# Fitting a minibinder to a SixA phosphatase

How can one small protein satisfy a surface that combines a basic pocket, an acidic rim and exposed nonpolar side chains? Burying a charge is costly without a partner, while burying a nonpolar group pays best when the shapes match. The target posing this problem is a SixA phosphatase family protein from Gleimia hominis.

Target sequence: MRVVLMRHGEANWGYHDLGRPLTTMGMQQAGFAARHIARYVTEPLLLTSPAARAQQSAQIIAVELGVEPIVMNEIYYGDEDDLCRLVTSFTDPQIVVVGHMPTVLAAAENLVTDEESHRVRAVGGAPATHWIIDRAPNSPTRSGTLVAAGAPTLS

Starting minibinder, 73 residues: MTRRERRRYRRALRRFLAFLRRLALIFLAGLPTREEARHFVARVARHVRFFLRHGPDALRYMFGADDGRPPDD

Co-folded model of the target and the binder:
């Protein structure tokens, strides 16, 4: 199976954390990520945190891929073990998750082999950073391979 | 631990604590329920655990390069 883990794009400040929306830059970052992810998946299961910034990022991906996002509360409220359990609970061959730091990074580290985990960390955690990981269905954690990753640059 | 490493750790710690403070201020401004407060404590714990696990590099891993903007998760 192919798992894509993505941090949402840059978000604005706001009084309610769940309601904080993407910036204009955040929308551009999510657009870059969507186009890059589209090279590696075709009609994936698309999951998102309930946070507005994550849902907006997921909607940009949804438009690019022709799918609809599904909101999963545990992507916002859970830890990296909850996220790994979530993605491995599906039989879908391709899954895209839009979530938050540090959870998406820690989950990506847990899905790949120990030898590959430094490659996951080396990508950095800038907004809209994403990891594309291949793993065998029903395989243990720490057995996957980092196929690709992307991070928008601001320079 | 060298002088350069100590300075780097101290800078990372200050930036991480500033992030946690900002996160808490936004959270409290939302007038949270008891259940939301429980979830917030768990959220903070996840960030602290990650920082302790990876040391000074944790901020670069979580937020990317320091570009002068406030960190966000």
């Amino acid at each position: 199976m192919r798992v894509v883990l993505m941090r949402h794009g840059e978000a604005n400040w706001g009084y309610h954390d769940l309601g904080r929306p993407l910036t204009t830059m955040g929308m551009q970052q999510a657009g870059f990520a969507a186009r890059h992810i589209a090279r590696y998946v075709t009609e994936p299961l698309l999951l998102t945190s309930p946070a507005a910034r994550a849902q907006q990022s997921a909607q940009i991906i949804a438009v690019e891929l022709g799918v609809e996002p599904i909101v999963m509360n545990e992507i916002y409220y859970g830890d990296e073990d909850d996220l790994c359990r979530l993605v491995t609970s599906f039989t879908d061959p391709q899954i895209v998750v839009v979530g938050h730091m540090p959870t998406v990074l820690a989950a990506a580290e847990n899905l790949v082999t120990d030898e590959e985990s430094h490659r996951v960390r080396a990508v950095g955690g800038a907004p809209a950073t994403h990891w594309i990981i291949d793993r065998a269905p029903n395989s243990p954690t720490r057995s996957g391979t980092l196929v690709a990753a992307g991070a928008p640059t601001l320079s | 631990m060298t002088r350069r490493e100590r300075r780097r750790y101290r800078r990372a710690l200050r930036r991480f604590l500033a992030f946690l403070r900002r996160l808490a201020l936004i959270f409290l401004a939302g007038l949270p329920t008891r259940e939301e407060a429980r979830h917030f404590v768990a959220r903070v714990a996840r960030h602290v655990r990650f920082f302790l696990r990876h040391g000074p590099d944790a901020l670069r891993y979580m937020f990317g390069a320091d570009d002068g903007r406030p960190p966000d998760d």

All structures and binding outcomes here come from evaluating computer-modelled interfaces, and none is measured. The binder has three helices and a tail. Each variant is compared with the parent sequence, meaning the best design so far.

## The helices and the tail

Problem: I'm curious whether L to A at position 52, H to N at 54 and D to R at 72 leave the target bound more firmly. What do you think?

Solution: No, far less firmly, by prediction, and no reliable pose emerges. In the parent sequence, H54 hydrogen-bonds to target E109, D72 forms a salt bridge with target R20, and L52 has no steady contact. Reversing the charge beside that arginine plausibly hurts, though its effect is not isolated.

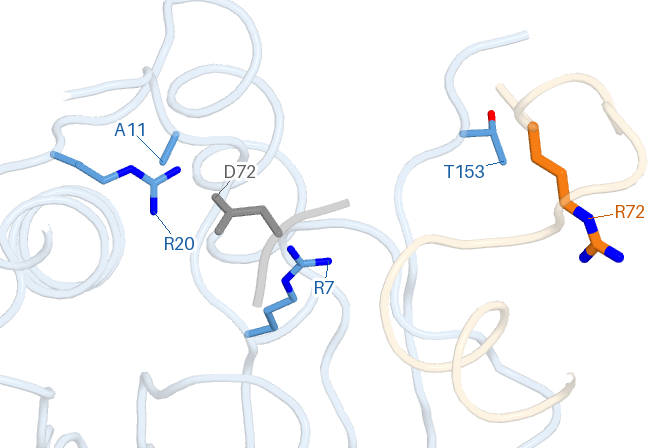
D to R at position 72, overlaid on the parent pose, with the old side chain gray, the new one orange and target R7, A11 and R20 blue. Throughout, dashed lines are the polar contacts of just the one model drawn; the description keeps to bonds found in a majority of the models.

Problem: Weaker or stronger: the binder with R to M at position 46, Y to F at 61 and M to F at 62?

Solution: Weaker, as modelled. Binder M46 rests against target D79 and T103 but lacks arginine's hydrogen bonds to the backbone of target Y77 and G78. Binder F61 packs more widely yet loses the backbone bond to target G125, while F62 keeps target P102 and loses M101. The added packing may not repay the lost hydrogen bonds.

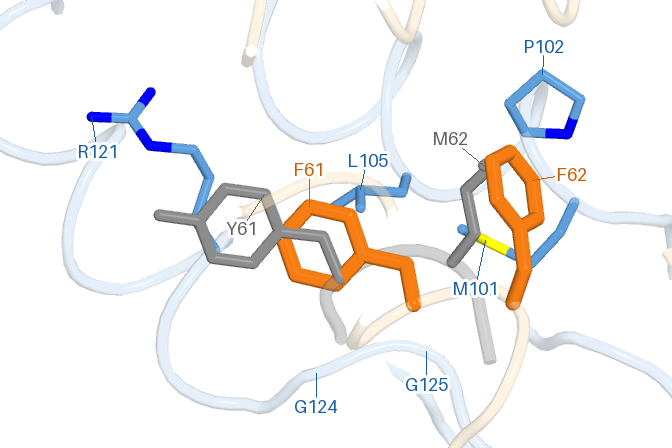
Y to F at position 61 and M to F at 62, with target M101, P102, R121 and G125.

Problem: Is the variant with I to R at position 26, H to F at 47 and D to M at 67 a stronger binder?

Solution: Yes, it is predicted to be stronger. Binder H47 touches only target P102, whereas F47 also covers M101, a nonpolar pair that should suit phenylalanine. Binder R26 still lies against target W13, although near the like charge of R20, and position 67 has no steady contact either way. Elsewhere, binder A29, R46 and R53 gain contacts with target W13, P102 and N110, respectively. All three mutations enter the parent sequence.

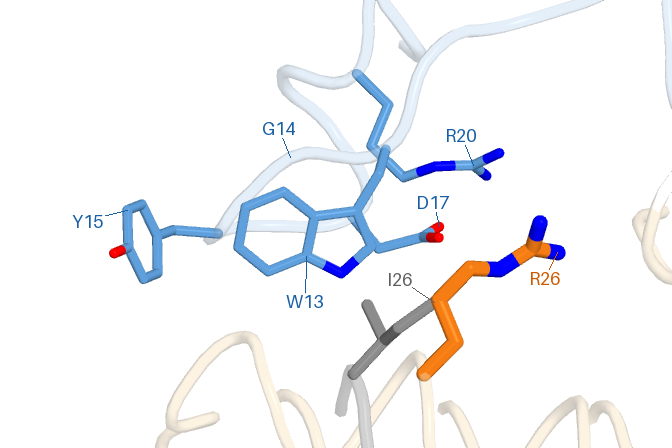
I to R at position 26, with target W13, D17 and R20.

## The second helix and its neighbours

Problem: Up, down, or flat: binding after E to M at position 36, R to L at 49 and F to V at 50?

Solution: Far down, in the prediction, with no dependable placement of the binder. In the parent sequence, E36 grazes target H16, R49 pairs with target D79 and E80, and F50 covers target P102, L105 and A106. Leucine cannot form those salt bridges, and valine is probably too short to replace the ring.

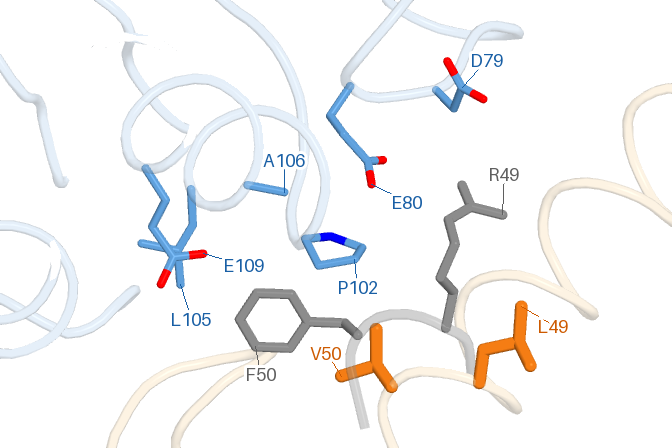
F to V at position 50 and R to L at 49, with target D79, E80, P102 and L105.

Problem: Would F to H at position 47, Y to E at 61 and D to P at 73 make a stronger or a weaker candidate?

Solution: Much weaker, it seems from the model, and the pose shifts. Binder H47 loses target M101. Proline at 73 gives up aspartate's hydrogen bonds to target H8, H100 and the M101 backbone, along with its salt bridge to target R53. Binder E61 gains a salt bridge to target R121, apparently too little compensation.

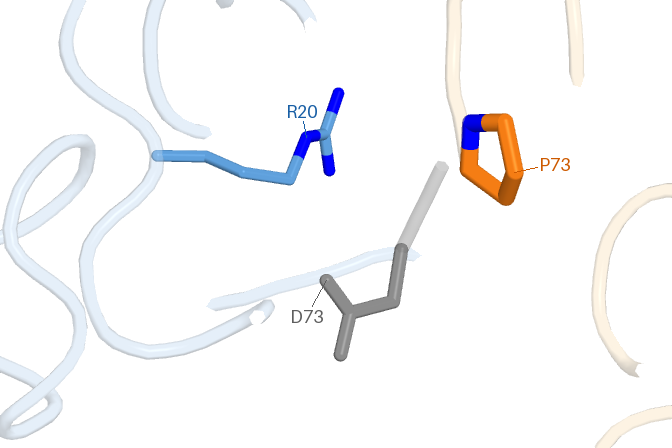
D to P at position 73 near target R20, with the parent overlaid on the new pose.

Problem: Briefly: what do R to A at position 46, F to L at 50 and R to G at 53 do to binding?

Solution: They greatly impair predicted binding. Binder A46 keeps target P102 but loses the backbone bonds to Y77 and G78. Binder L50 only skims the patch that phenylalanine covers, and G53 drops the hydrogen bond to target N110. Lost reach is a likely explanation, and glycine may also loosen the helix.

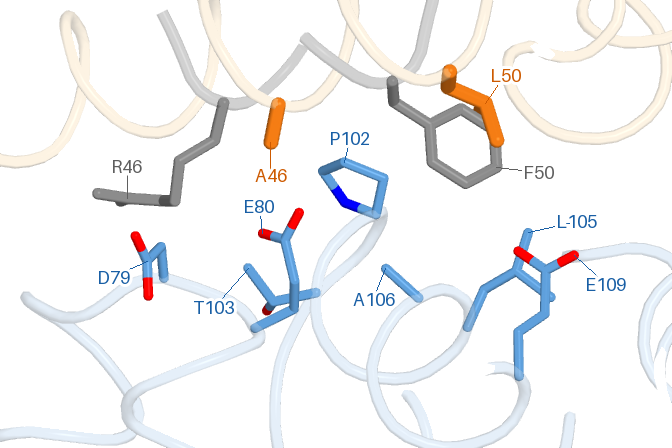
R to A at position 46 and F to L at 50, with target D79, P102, L105 and A106.

Problem: I'd welcome your view: do F to L at position 27, F to L at 47 and R to Y at 49 leave the target held more firmly?

Solution: No, far less firmly, as computed, and the binder's position becomes uncertain. The parent's F27 only brushes target D17, so suspicion falls more on removing the ring over target M101 and P102 and the positive charge facing target D79 and E80.

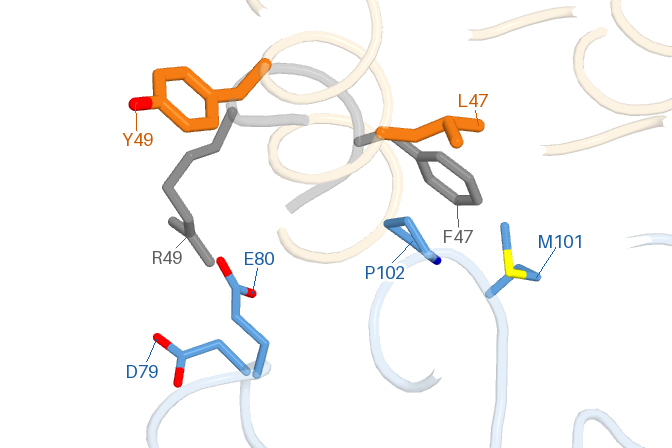
F to L at position 47 and R to Y at 49, with target D79, E80, M101 and P102.

Problem: Weaker or stronger: the binder with L to I at position 31, F to H at 47 and M to F at 62?

Solution: Much weaker, by prediction. Binder I31 loses a light touch on target Y15 and H16, H47 again loses target M101, and R43 loses its hydrogen bond to target Y76. Binder F62 does reach target M101, which suggests that covering it from another position is not enough.

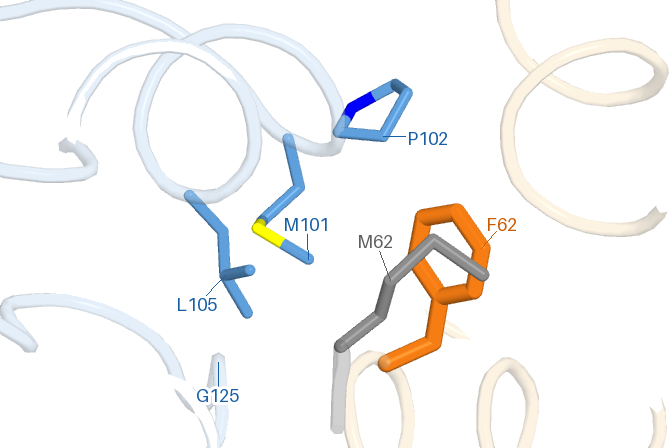
M to F at position 62, with target M101, P102, L105 and G125.

## Around the target's tryptophan loop

Problem: Is the variant with R to N at position 26, L to Q at 31 and R to H at 53 a stronger binder?

Solution: Yes, stronger in the model. Neutral N26 keeps the packing on target W13 without placing a positive charge beside target R20. Binder H53 gives up the bond to target N110 but also ends a close approach to the like charge of target R142, and Q31 makes no lasting contact. Binder L23 replaces A29 against target W13, F27 settles on target D17, and M62 gains a backbone bond to target G125. Reduced repulsion is a reasonable reading, and all three mutations join the parent sequence.

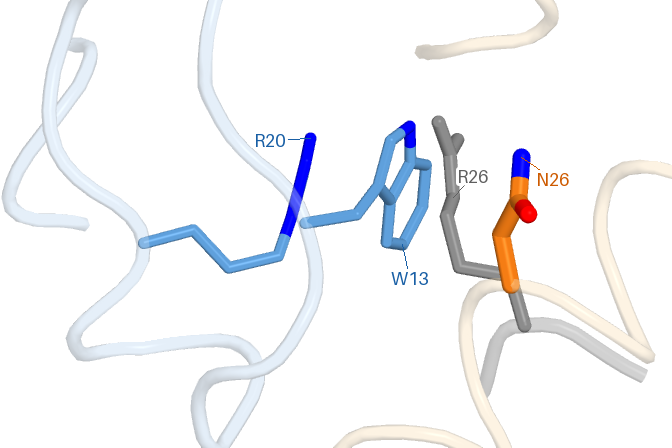
R to N at position 26, with target W13 and R20.

Problem: Up, down, or flat: binding after R to I at position 43, F to L at 47 and D to P at 72?

Solution: Predicted binding is sharply down, leaving no trustworthy pose. The parent's R43 pairs with target D17 and hydrogen-bonds to Y76, while its D72 engages target R7, W13 and R20. Neither replacement can keep a salt bridge, and the ring at binder position 47 is gone too.

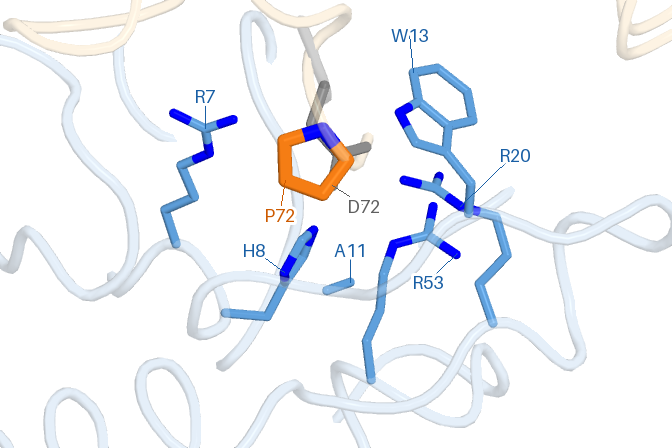
D to P at position 72, with target R7, W13 and R20.

Problem: Would G to Q at position 30, F to L at 47 and G to D at 64 give a stronger or a weaker candidate?

Solution: Far weaker, the prediction suggests, with no convincing docked arrangement. The parent's G30 lies lightly against target G14, Y15 and H16, and its G64 against target G124 and G125. Added side chains might crowd these spots, but the loss of binder F47 could equally be responsible.

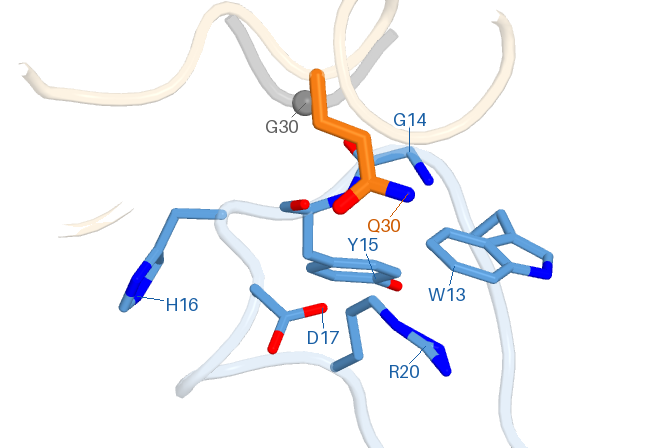
G to Q at position 30, overlaid on the parent pose, with target G14, Y15 and H16.

## The third helix and its surroundings

Problem: Briefly: F to L at position 47, F to L at 63, G to D at 64, and binding?

Solution: They severely impair modelled binding, and the pose moves. Binder L47 retains only target P102, L63 loses phenylalanine's packing on target R7 and M101, and D64 finds no steady partner. Leucine is nonpolar too, so size and shape appear to matter here.

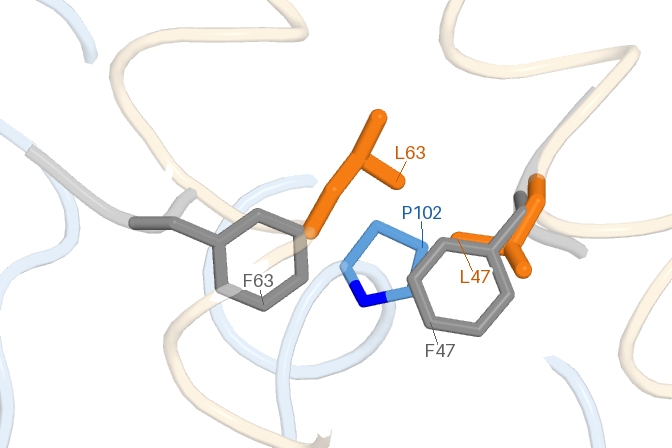
F to L at positions 63 and 47, with target P102 and the parent overlaid on the new pose.

Problem: I wonder whether R to N at position 43, F to S at 63 and G to Q at 64 leave the target bound more firmly. Your guess?

Solution: No, much less firmly, by computation, and the pose is unresolved. Asparagine lacks the charge that pairs with target D17, and serine offers little surface to target R7 and M101. Either loss could matter, as could giving up glycine's flexibility.

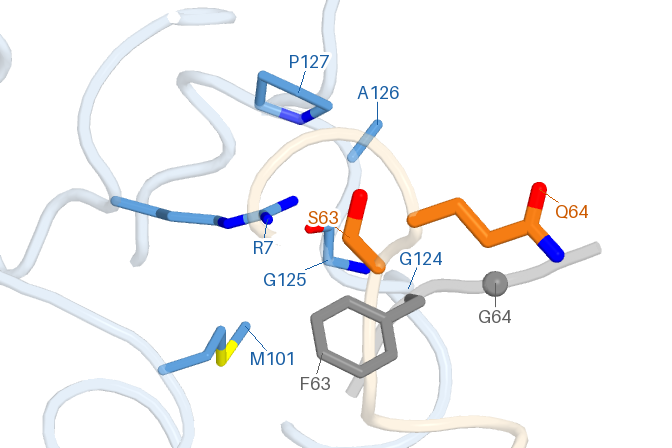
F to S at position 63 and G to Q at 64, overlaid on the parent pose, with target R7, M101 and G125.

Problem: Weaker or stronger: the binder with N to A at position 26, F to H at 47 and M to F at 62?

Solution: Far weaker, as predicted. Binder A26 only grazes target W13, L23 leaves it, and H47 loses target M101. Binder F62 reaches target M101 and trades the backbone bond to target G125 for one to R7, apparently without making up the difference.

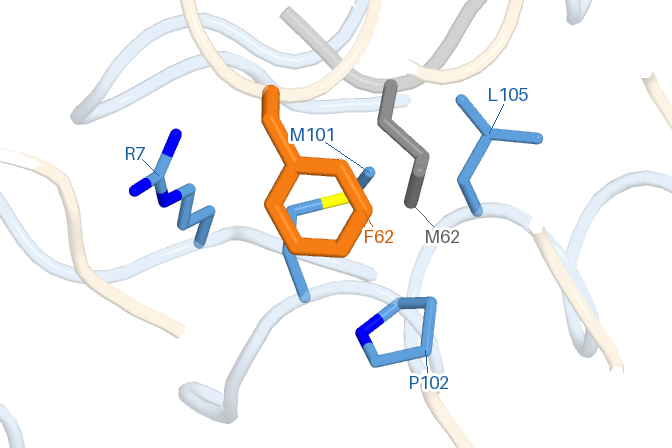
M to F at position 62, with target R7, M101 and P102.

Problem: Is the variant with L to I at position 23, F to S at 47 and M to D at 62 a stronger binder?

Solution: No, it is expected to be much weaker, and it sits differently. Binder I23 loses target W13, S47 scarcely reaches target P102, and D62 abandons that proline while making a backbone bond to target R7. Small polar groups probably make a poor cover for the nonpolar patch.

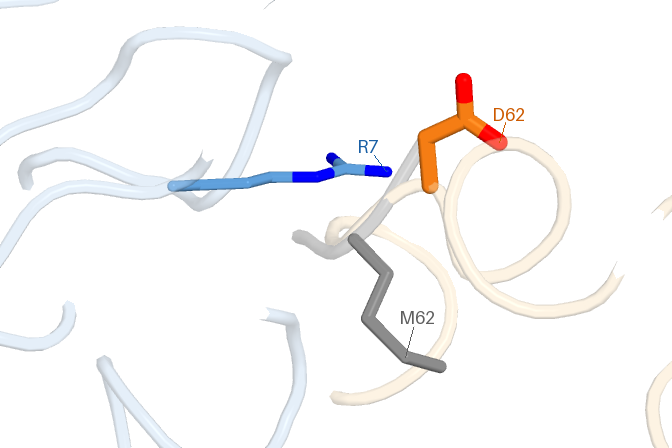
M to D at position 62 near target R7, with the parent overlaid on the new pose.

Problem: Up, down, or flat: binding after A to H at position 29, H to Y at 39 and F to E at 63?

Solution: Steeply down in the model, with a shifted pose. Binder H29 gains target Y15, and Y39 keeps the contact with target Y77. Binder E63 loses the packing on target R7 and M101 and forms no salt bridge in exchange. That arginine seems to serve this position as a surface for a ring to lie on.

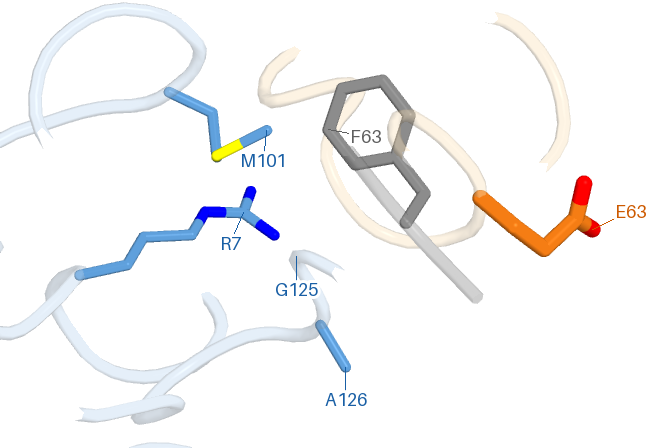
F to E at position 63, with target R7, M101, G125 and A126.

## The whole interface

The best design carries I to N at position 26, L to Q at 31, H to F at 47, R to H at 53 and D to M at 67. Its predicted binding is far better than the starting design's, and its interface is modelled with confidence.

Final sequence: MTRRERRRYRRALRRFLAFLRRLALNFLAGQPTREEARHFVARVARFVRFFLHHGPDALRYMFGADMGRPPDD

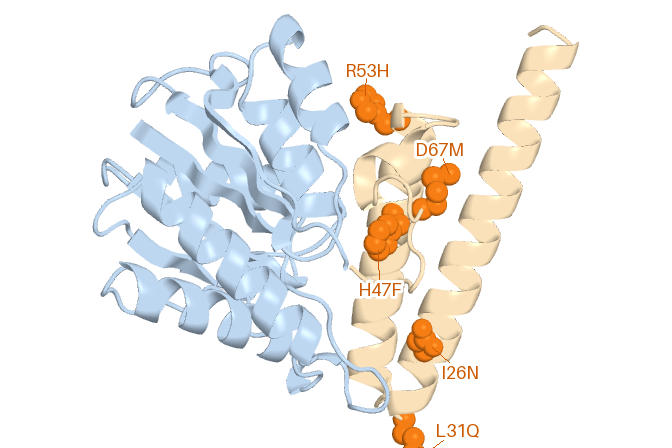
The final complex, with the target pale blue, the binder pale orange and side chains that differ from the start as orange spheres.

What does this target want? Because the mutations always come in groups, each positional preference is an inference. The predictions favor a nonpolar centre: binder F47 over target M101 and P102, F50 over target P102, L105 and A106, F63 against target R7 and M101, and methionine at binder position 62.

Around that centre they favor complementary charges, with binder R43 facing target D17, R49 facing target D79 and E80, and the tail's D72 and D73 meeting target R20 and R53. Binder R46 and H54 supply hydrogen bonds, while L23 and neutral N26 rest on target W13.

The predictions argue against shrinking the central phenylalanines or making them polar, removing paired charges, putting proline in place of the tail's last two aspartates, and placing positive side chains beside the target's arginines.